The starting design is a 91-residue helical minibinder directed at a putative restriction endonuclease domain-containing protein from Oscillatoriales.

Starting design: SEEEEEERRARAVSFLKLAVRMGGNAELMFKIYYKRNPDPASLEALLREAEEKLRELEASPDADTDEGRRAIKALKEFISLTRKELAKLAQ

Target: MEAAKPVYLTVEEYFALEKEAEFRHEYFHGEIFAMSGTTIRHNIITQNITFALRQRLRGGSCRVVMENVRLNVETDFHYTYPDVMVTCDERDRGDAGYTINYPVLIVEVLSDSTEAYDRGKKASQYRRISTLQAHVLVSQSECSVELFSRTQTSNWMLTELSTPDSILNLSCLNLEIPLTEIYEAIEFG

Predicted structure:
Amino acid sequence: MEAAKPVYLTVEEYFALEKEAEFRHEYFHGEIFAMSGTTIRHNIITQNITFALRQRLRGGSCRVVMENVRLNVETDFHYTYPDVMVTCDERDRGDAGYTINYPVLIVEVLSDSTEAYDRGKKASQYRRISTLQAHVLVSQSECSVELFSRTQTSNWMLTELSTPDSILNLSCLNLEIPLTEIYEAIEFG
Amino acid sequence: SEEEEEERRARAVSFLKLAVRMGGNAELMFKIYYKRNPDPASLEALLREAEEKLRELEASPDADTDEGRRAIKALKEFISLTRKELAKLAQ
Repeated sequence: MEAAKPVYLTVEEYFALEKEAEFRHEYFHGEIFAMSGTTIRHNIITQNITFALRQRLRGGSCRVVMENVRLNVETDFHYTYPDVMVTCDERDRGDAGYTINYPVLIVEVLSDSTEAYDRGKKASQYRRISTLQAHVLVSQSECSVELFSRTQTSNWMLTELSTPDSILNLSCLNLEIPLTEIYEAIEFG
Repeated sequence: SEEEEEERRARAVSFLKLAVRMGGNAELMFKIYYKRNPDPASLEALLREAEEKLRELEASPDADTDEGRRAIKALKEFISLTRKELAKLAQ
């Protein structure tokens, strides 16, 4: 006998459950997926990235959000919680909501438990978001940052940054972040 | 039939796995299950499977984890809601 079929939630049921849930769940076509907690190391790297972005974007029209803010990947079908996002869209400017709809930049700090998913299916879904211009994957285990940039022909170009003196160039936001800022206070062993 | 009973058991098992994964909201989860499966046999299947899972989890070292404690709380609440509804339907 075949295993029991998965239970599919509507997006409205997911939102209602997620509002009262003790931890975050991503949503994909009716299914939910629990998110693990993060290490202190993950949090420090996320903080470094958030601070570097905030410093450079201060006074402008773009907003930086981190941790526990939901991303609308595909309305009614796919919702996630990226580590850091930047949105420059007026429709995302309010502060009462729980969801960003129009990101320009998504940053994921990779963990062992999520790396394959973050690099694979989730990343391909993010590239379908019409406003997204850059997707950045940051390693915790070595000095390594991967930048996926949208080209003018709507293709994606990978830039690999693997030395401490490398510069993360986010042309969509007209800013640069040295990897030394991203990895401040982080030691590779 | 035997096939219908197995389908009810399978749906109950699948729903309980989801309820444990959510780690809370037993009342809302129960309402979703009941709306989709309003027949008493489906509620009886849910009760049986929830009681079995609770017994297994309480006997397991997993009971002492944060995840296990949340699951136990959710299952107990789910059982209580299901019993209450079955009692109403019996009247």

Helix 1 lies along the target's N-terminal segment and reaches target His25 and Ile32. Helix 2 covers target Glu13, Ala16 and Leu17, while helix 4 meets target Glu22 and Phe23. Residues not marked as the target's belong to the binder. All structures and outcomes are computed, not measured, with variants compared by a model's score for the predicted interface. Each variant derives from the parent sequence, the best design so far.

## Variant 1

Proline stands in place of both Leu18 and Leu28, and threonine in place of Ile32. Leu18 contacts target Val7, Leu9 and Ile32; the other two share target Leu17. Predicted binding is far weaker, with no reliable placement on the target. The prolines probably disrupt both helices.

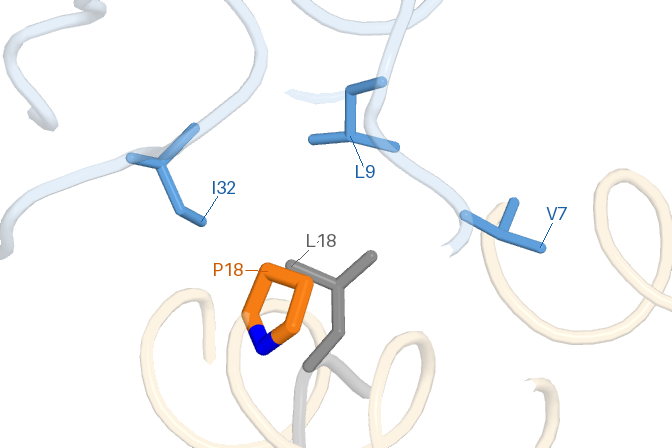
Proline in place of Leu18 near target Val7, Leu9 and Ile32, with the old side chain gray, the new orange and target residues blue. These views use one predicted model apiece and draw its polar contacts as dashes; only those that persist from model to model count as bonds in the text.

## Variant 2

The changes are leucine in place of Phe15, aspartate in place of Asn25 and alanine in place of Ile32, which touch target Val7, Glu20 and Glu13/Leu17, respectively. Together they are predicted to be strongly deleterious. Smaller side chains may lose packing, and aspartate may repel target Glu20.

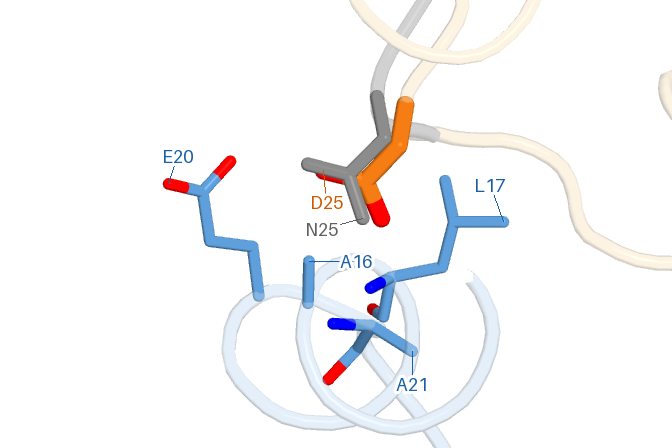
Aspartate in place of Asn25, beside target Glu20 and Ala21.

## Variant 3

Helix 2 takes isoleucine in place of Leu28, leucine in place of Ile32 and tryptophan in place of Arg36. The first two positions cover target Leu17; Arg36 bonds to target Glu13 and the target Tyr8 backbone. The variant is far inferior by the score. Losing arginine's salt bridge and hydrogen bond is a plausible cause, as is altered side-chain branching.

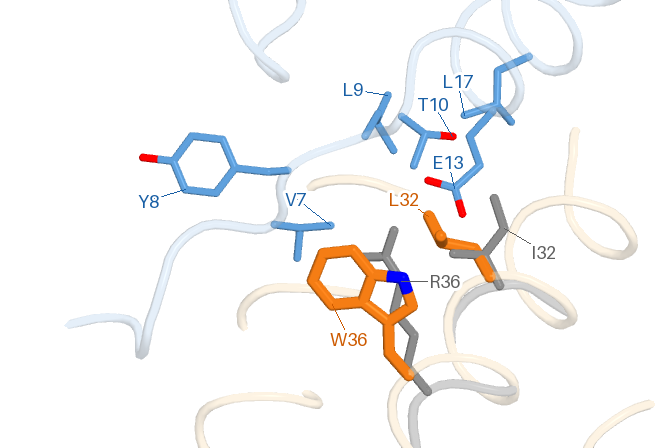
Tryptophan in place of Arg36 and leucine in place of Ile32, near target Tyr8, Glu13 and Leu17.

## Variant 4

Lysine in place of Gly23 accompanies phenylalanine in place of Asn25 and arginine in place of Ile32. Gly23 grazes target Glu22, Asn25 meets target Glu20, and Ile32 rests on target Glu13 and Leu17. This variant is predicted to bind much more weakly, perhaps because arginine brings charge onto a hydrophobic patch.

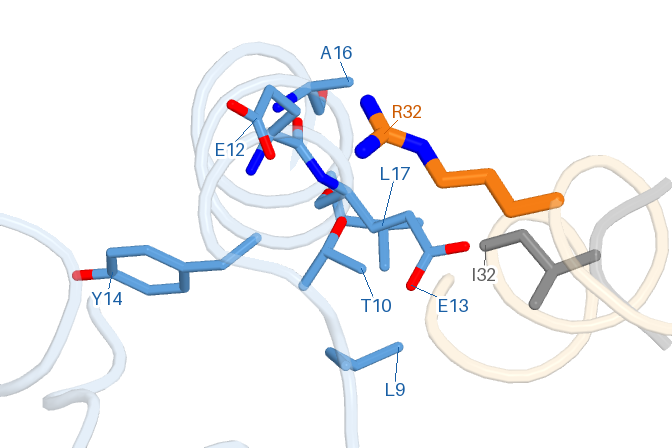
Arginine in place of Ile32, near target Leu9, Glu13 and Leu17.

## Variant 5

Leucine appears in place of both Ser14 and Phe15, with aspartate in place of Ile32. Ser14 hydrogen-bonds to the target Lys5 backbone; the others contact target Val7 and Glu13/Leu17. Predicted binding is much weaker. Leucine cannot form serine's side-chain bond, and aspartate may repel target Glu13.

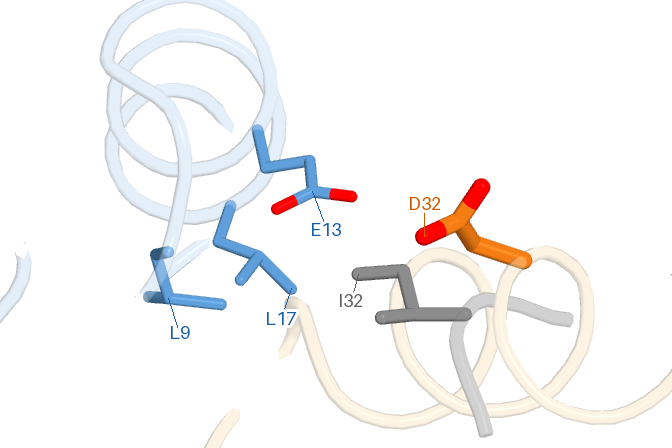
Aspartate in place of Ile32, near target Leu9, Glu13 and Leu17.

## Variant 6

This variant has glutamine in place of Met22, phenylalanine in place of Asn25 and lysine in place of Arg70. Met22 sits among target Leu17, His25 and Ile32, Asn25 touches target Glu20, and Arg70 pairs with target Glu22. The combination is predicted to be severely deleterious. Polar glutamine may suit methionine's largely hydrophobic site poorly.

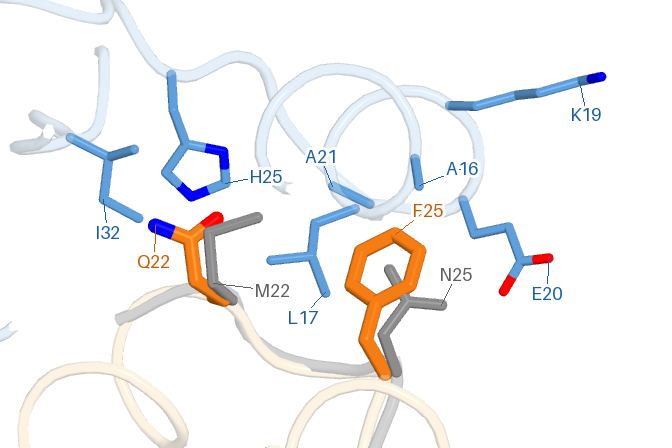
Glutamine in place of Met22 and phenylalanine in place of Asn25, near target Leu17, Glu20 and His25.

## Variant 7

Asparagine in place of Leu28 and glutamate in place of Met29 alter two contacts with target Leu17, while isoleucine in place of Arg36 alters the partner of target Tyr8 and Glu13. By the score, the result is far inferior. The likely mismatch runs both ways: polar groups face a leucine, and a hydrophobic group faces a charge.

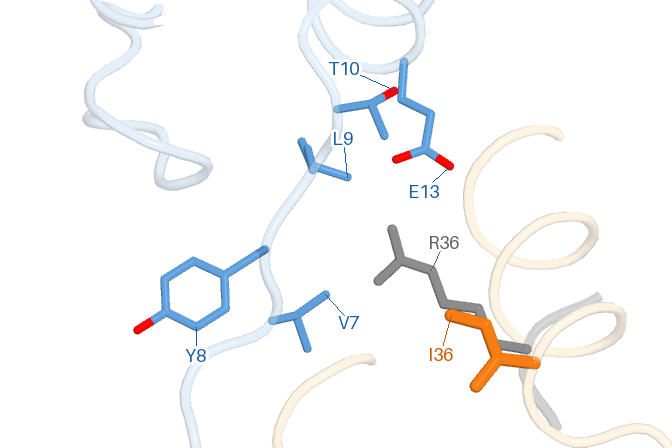
Isoleucine in place of Arg36, near target Tyr8 and Glu13.

## Variant 8

Phenylalanine in place of Leu18 joins leucine in place of Gly23 and valine in place of Ile32. Leu18 and Ile32 cover hydrophobic surface including target Leu9 and Leu17; Gly23 skims target Glu22. Much weaker binding is predicted. The ring may overfill its site, or the loop may need glycine's flexibility.

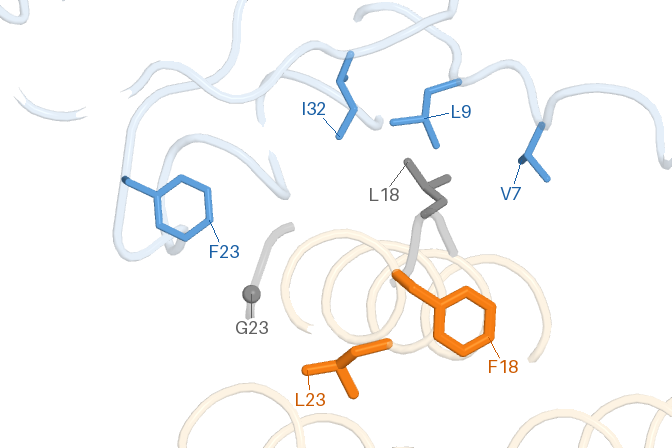
Phenylalanine in place of Leu18 and leucine in place of Gly23, with target Val7, Leu9, Phe23 and Ile32.

## Variant 9

Here valine stands in place of Ser14, tryptophan in place of Arg21 and tyrosine in place of Asn25. The originals contact target Lys5, His25 and Glu20, respectively. The set is predicted to be highly deleterious, possibly because two large rings crowd the interface.

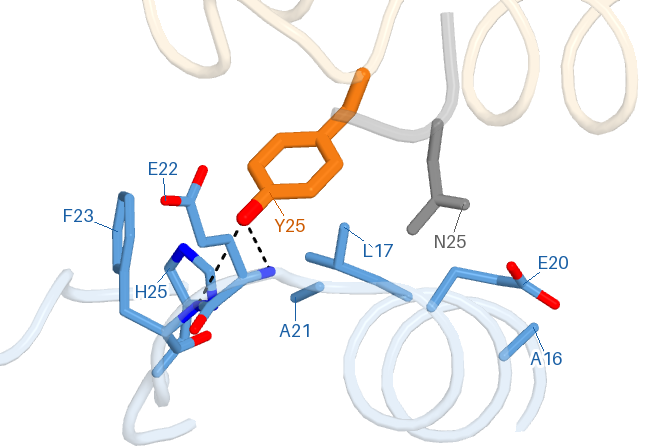
Tyrosine in place of Asn25, near target Glu20 and Ala21.

## Variant 10

The changes are leucine in place of Val13, glutamine in place of Arg21 and serine in place of Asn25. Val13 has no consistent contact, the Arg21 backbone bonds to target His25, and Asn25 touches target Glu20. This variant is predicted to bind more tightly and becomes the parent sequence. Gln21 keeps the backbone bond, Leu13 still lacks a steady partner, and Ser25 adds a hydrogen bond to target Glu20 that may contribute.

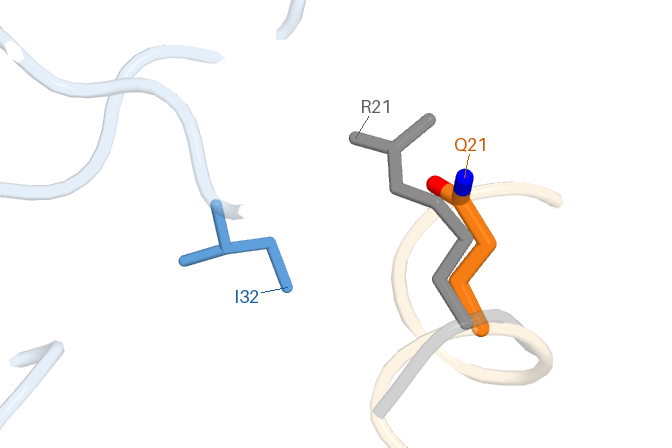
Glutamine in place of Arg21, beside target Ile32.

## Variant 11

Glycine in place of Ser14 comes with asparagine in place of Ser25 and histidine in place of Met29. Ser14 now only brushes target Ala4, Lys5 and Val7, Ser25 bonds to target Glu20, and Met29 contacts target Leu17. The changes are predicted to be beneficial and enter the parent sequence.

Asn25 and His29 preserve those interactions. Glu7 gains a salt bridge and Ala10 a backbone hydrogen bond with target Lys5, and Leu13 reaches target Ala4, although Gln21 loses its bond to target His25. Glycine may let the target's N-terminal segment settle closer, but its effect is not isolated.

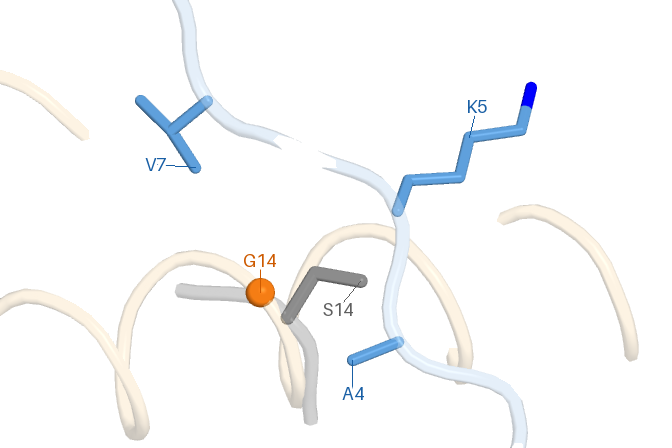
Glycine in place of Ser14, near target Ala4, Lys5 and Val7.

## Variant 12

This variant carries arginine in place of Ala10, phenylalanine in place of Leu18 and glutamate in place of Arg36. Their partners include target Lys5, Leu9 and Glu13, respectively. Predicted binding is far weaker. Glutamate probably repels target Glu13, and the larger residues may obstruct helix 1.

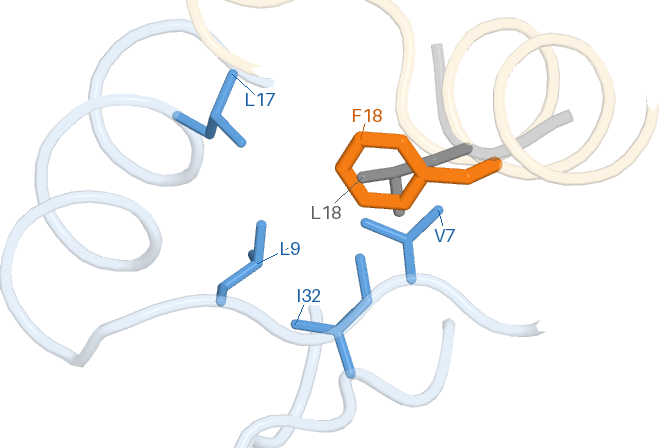
Phenylalanine in place of Leu18, among target Val7, Leu9, Leu17 and Ile32.

## Variant 13

Methionine appears in place of both Phe30 and Phe78, with leucine in place of Lys53. Only Lys53 has a steady partner, target Met1. The set is predicted to be neutral and is not retained. That contact disappears, suggesting it matters little.

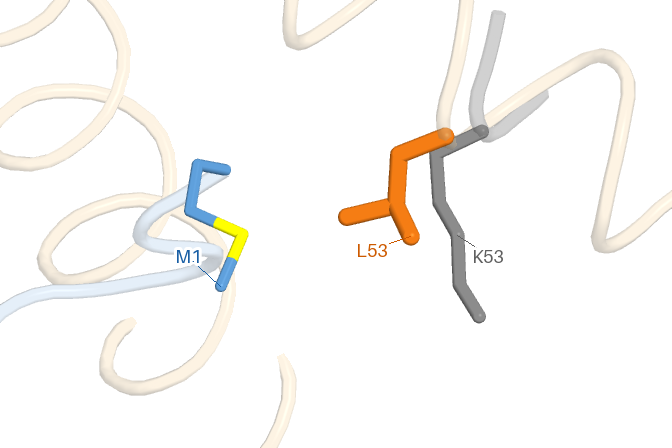
Leucine in place of Lys53, with target Met1.

## Variant 14

Leucine in place of Lys17 accompanies methionine in place of Gln21 and lysine in place of Gly24. Gln21 rests against target Ile32, while Lys17 grazes target Met1 and Gly24 skims target residues 20–22. The variant is predicted to bind far more weakly. Lysine may strain or crowd the binder's loop.

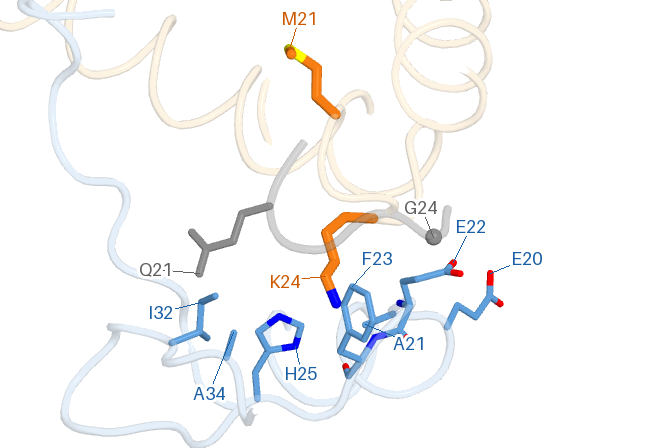
Lysine in place of Gly24 and methionine in place of Gln21, near target Glu20, Glu22 and Ile32.

## Variant 15

The changes are arginine in place of Glu6, tryptophan in place of Phe15 and alanine in place of Glu85. Only Phe15 makes consistent contact, with target Val7. Predicted binding is essentially unchanged, and the parent sequence stands. Trp15 additionally reaches target Leu9 and Lys17 meets target Ala4, but Arg70 loses packing against target Glu22, perhaps offsetting these gains.

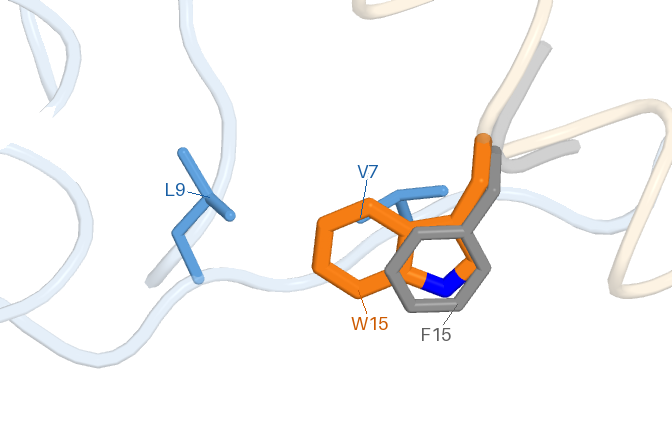
Tryptophan in place of Phe15, beside target Val7 and Leu9.

## Final design and target preferences

Variant 11 is the best design, far superior to the start by the score, with a confidently predicted interface. Its net changes are Leu13, Gly14, Gln21 and His29.

Final design: SEEEEEERRARALGFLKLAVQMGGNAELHFKIYYKRNPDPASLEALLREAEEKLRELEASPDADTDEGRRAIKALKEFISLTRKELAKLAQ

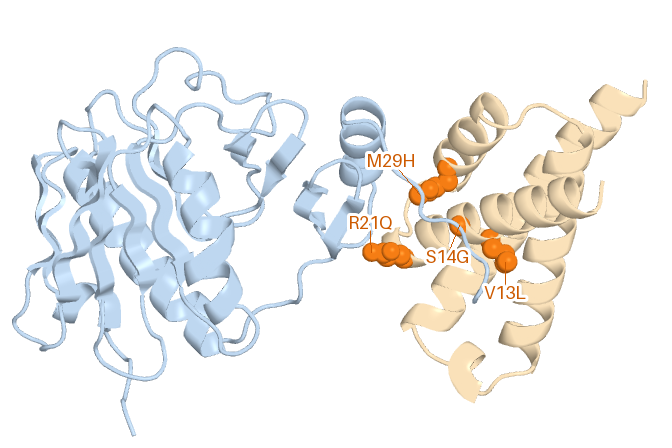
The final complex, with the target pale blue, the binder pale orange and side chains differing from the start as orange spheres.

Because changes always come in groups, individual preferences are inferred. The predictions favor a hydrophobic center: Leu18 against target Val7, Leu9 and Ile32, an aromatic residue at 15, and binder Met22, Leu28 and Ile32 around target Leu17. At the edges they favor Arg36, Arg70 and Glu7 opposite target Glu13, Glu22 and Lys5, respectively, plus serine or asparagine at 25 for target Glu20. Leu13 with Gly14 appears to suit the target's N-terminal segment. They disfavor combinations that put proline in the interface helices, charge at 32, aromatic rings at 18 or 25, or large residues at 23 or 24, and those that remove Arg36.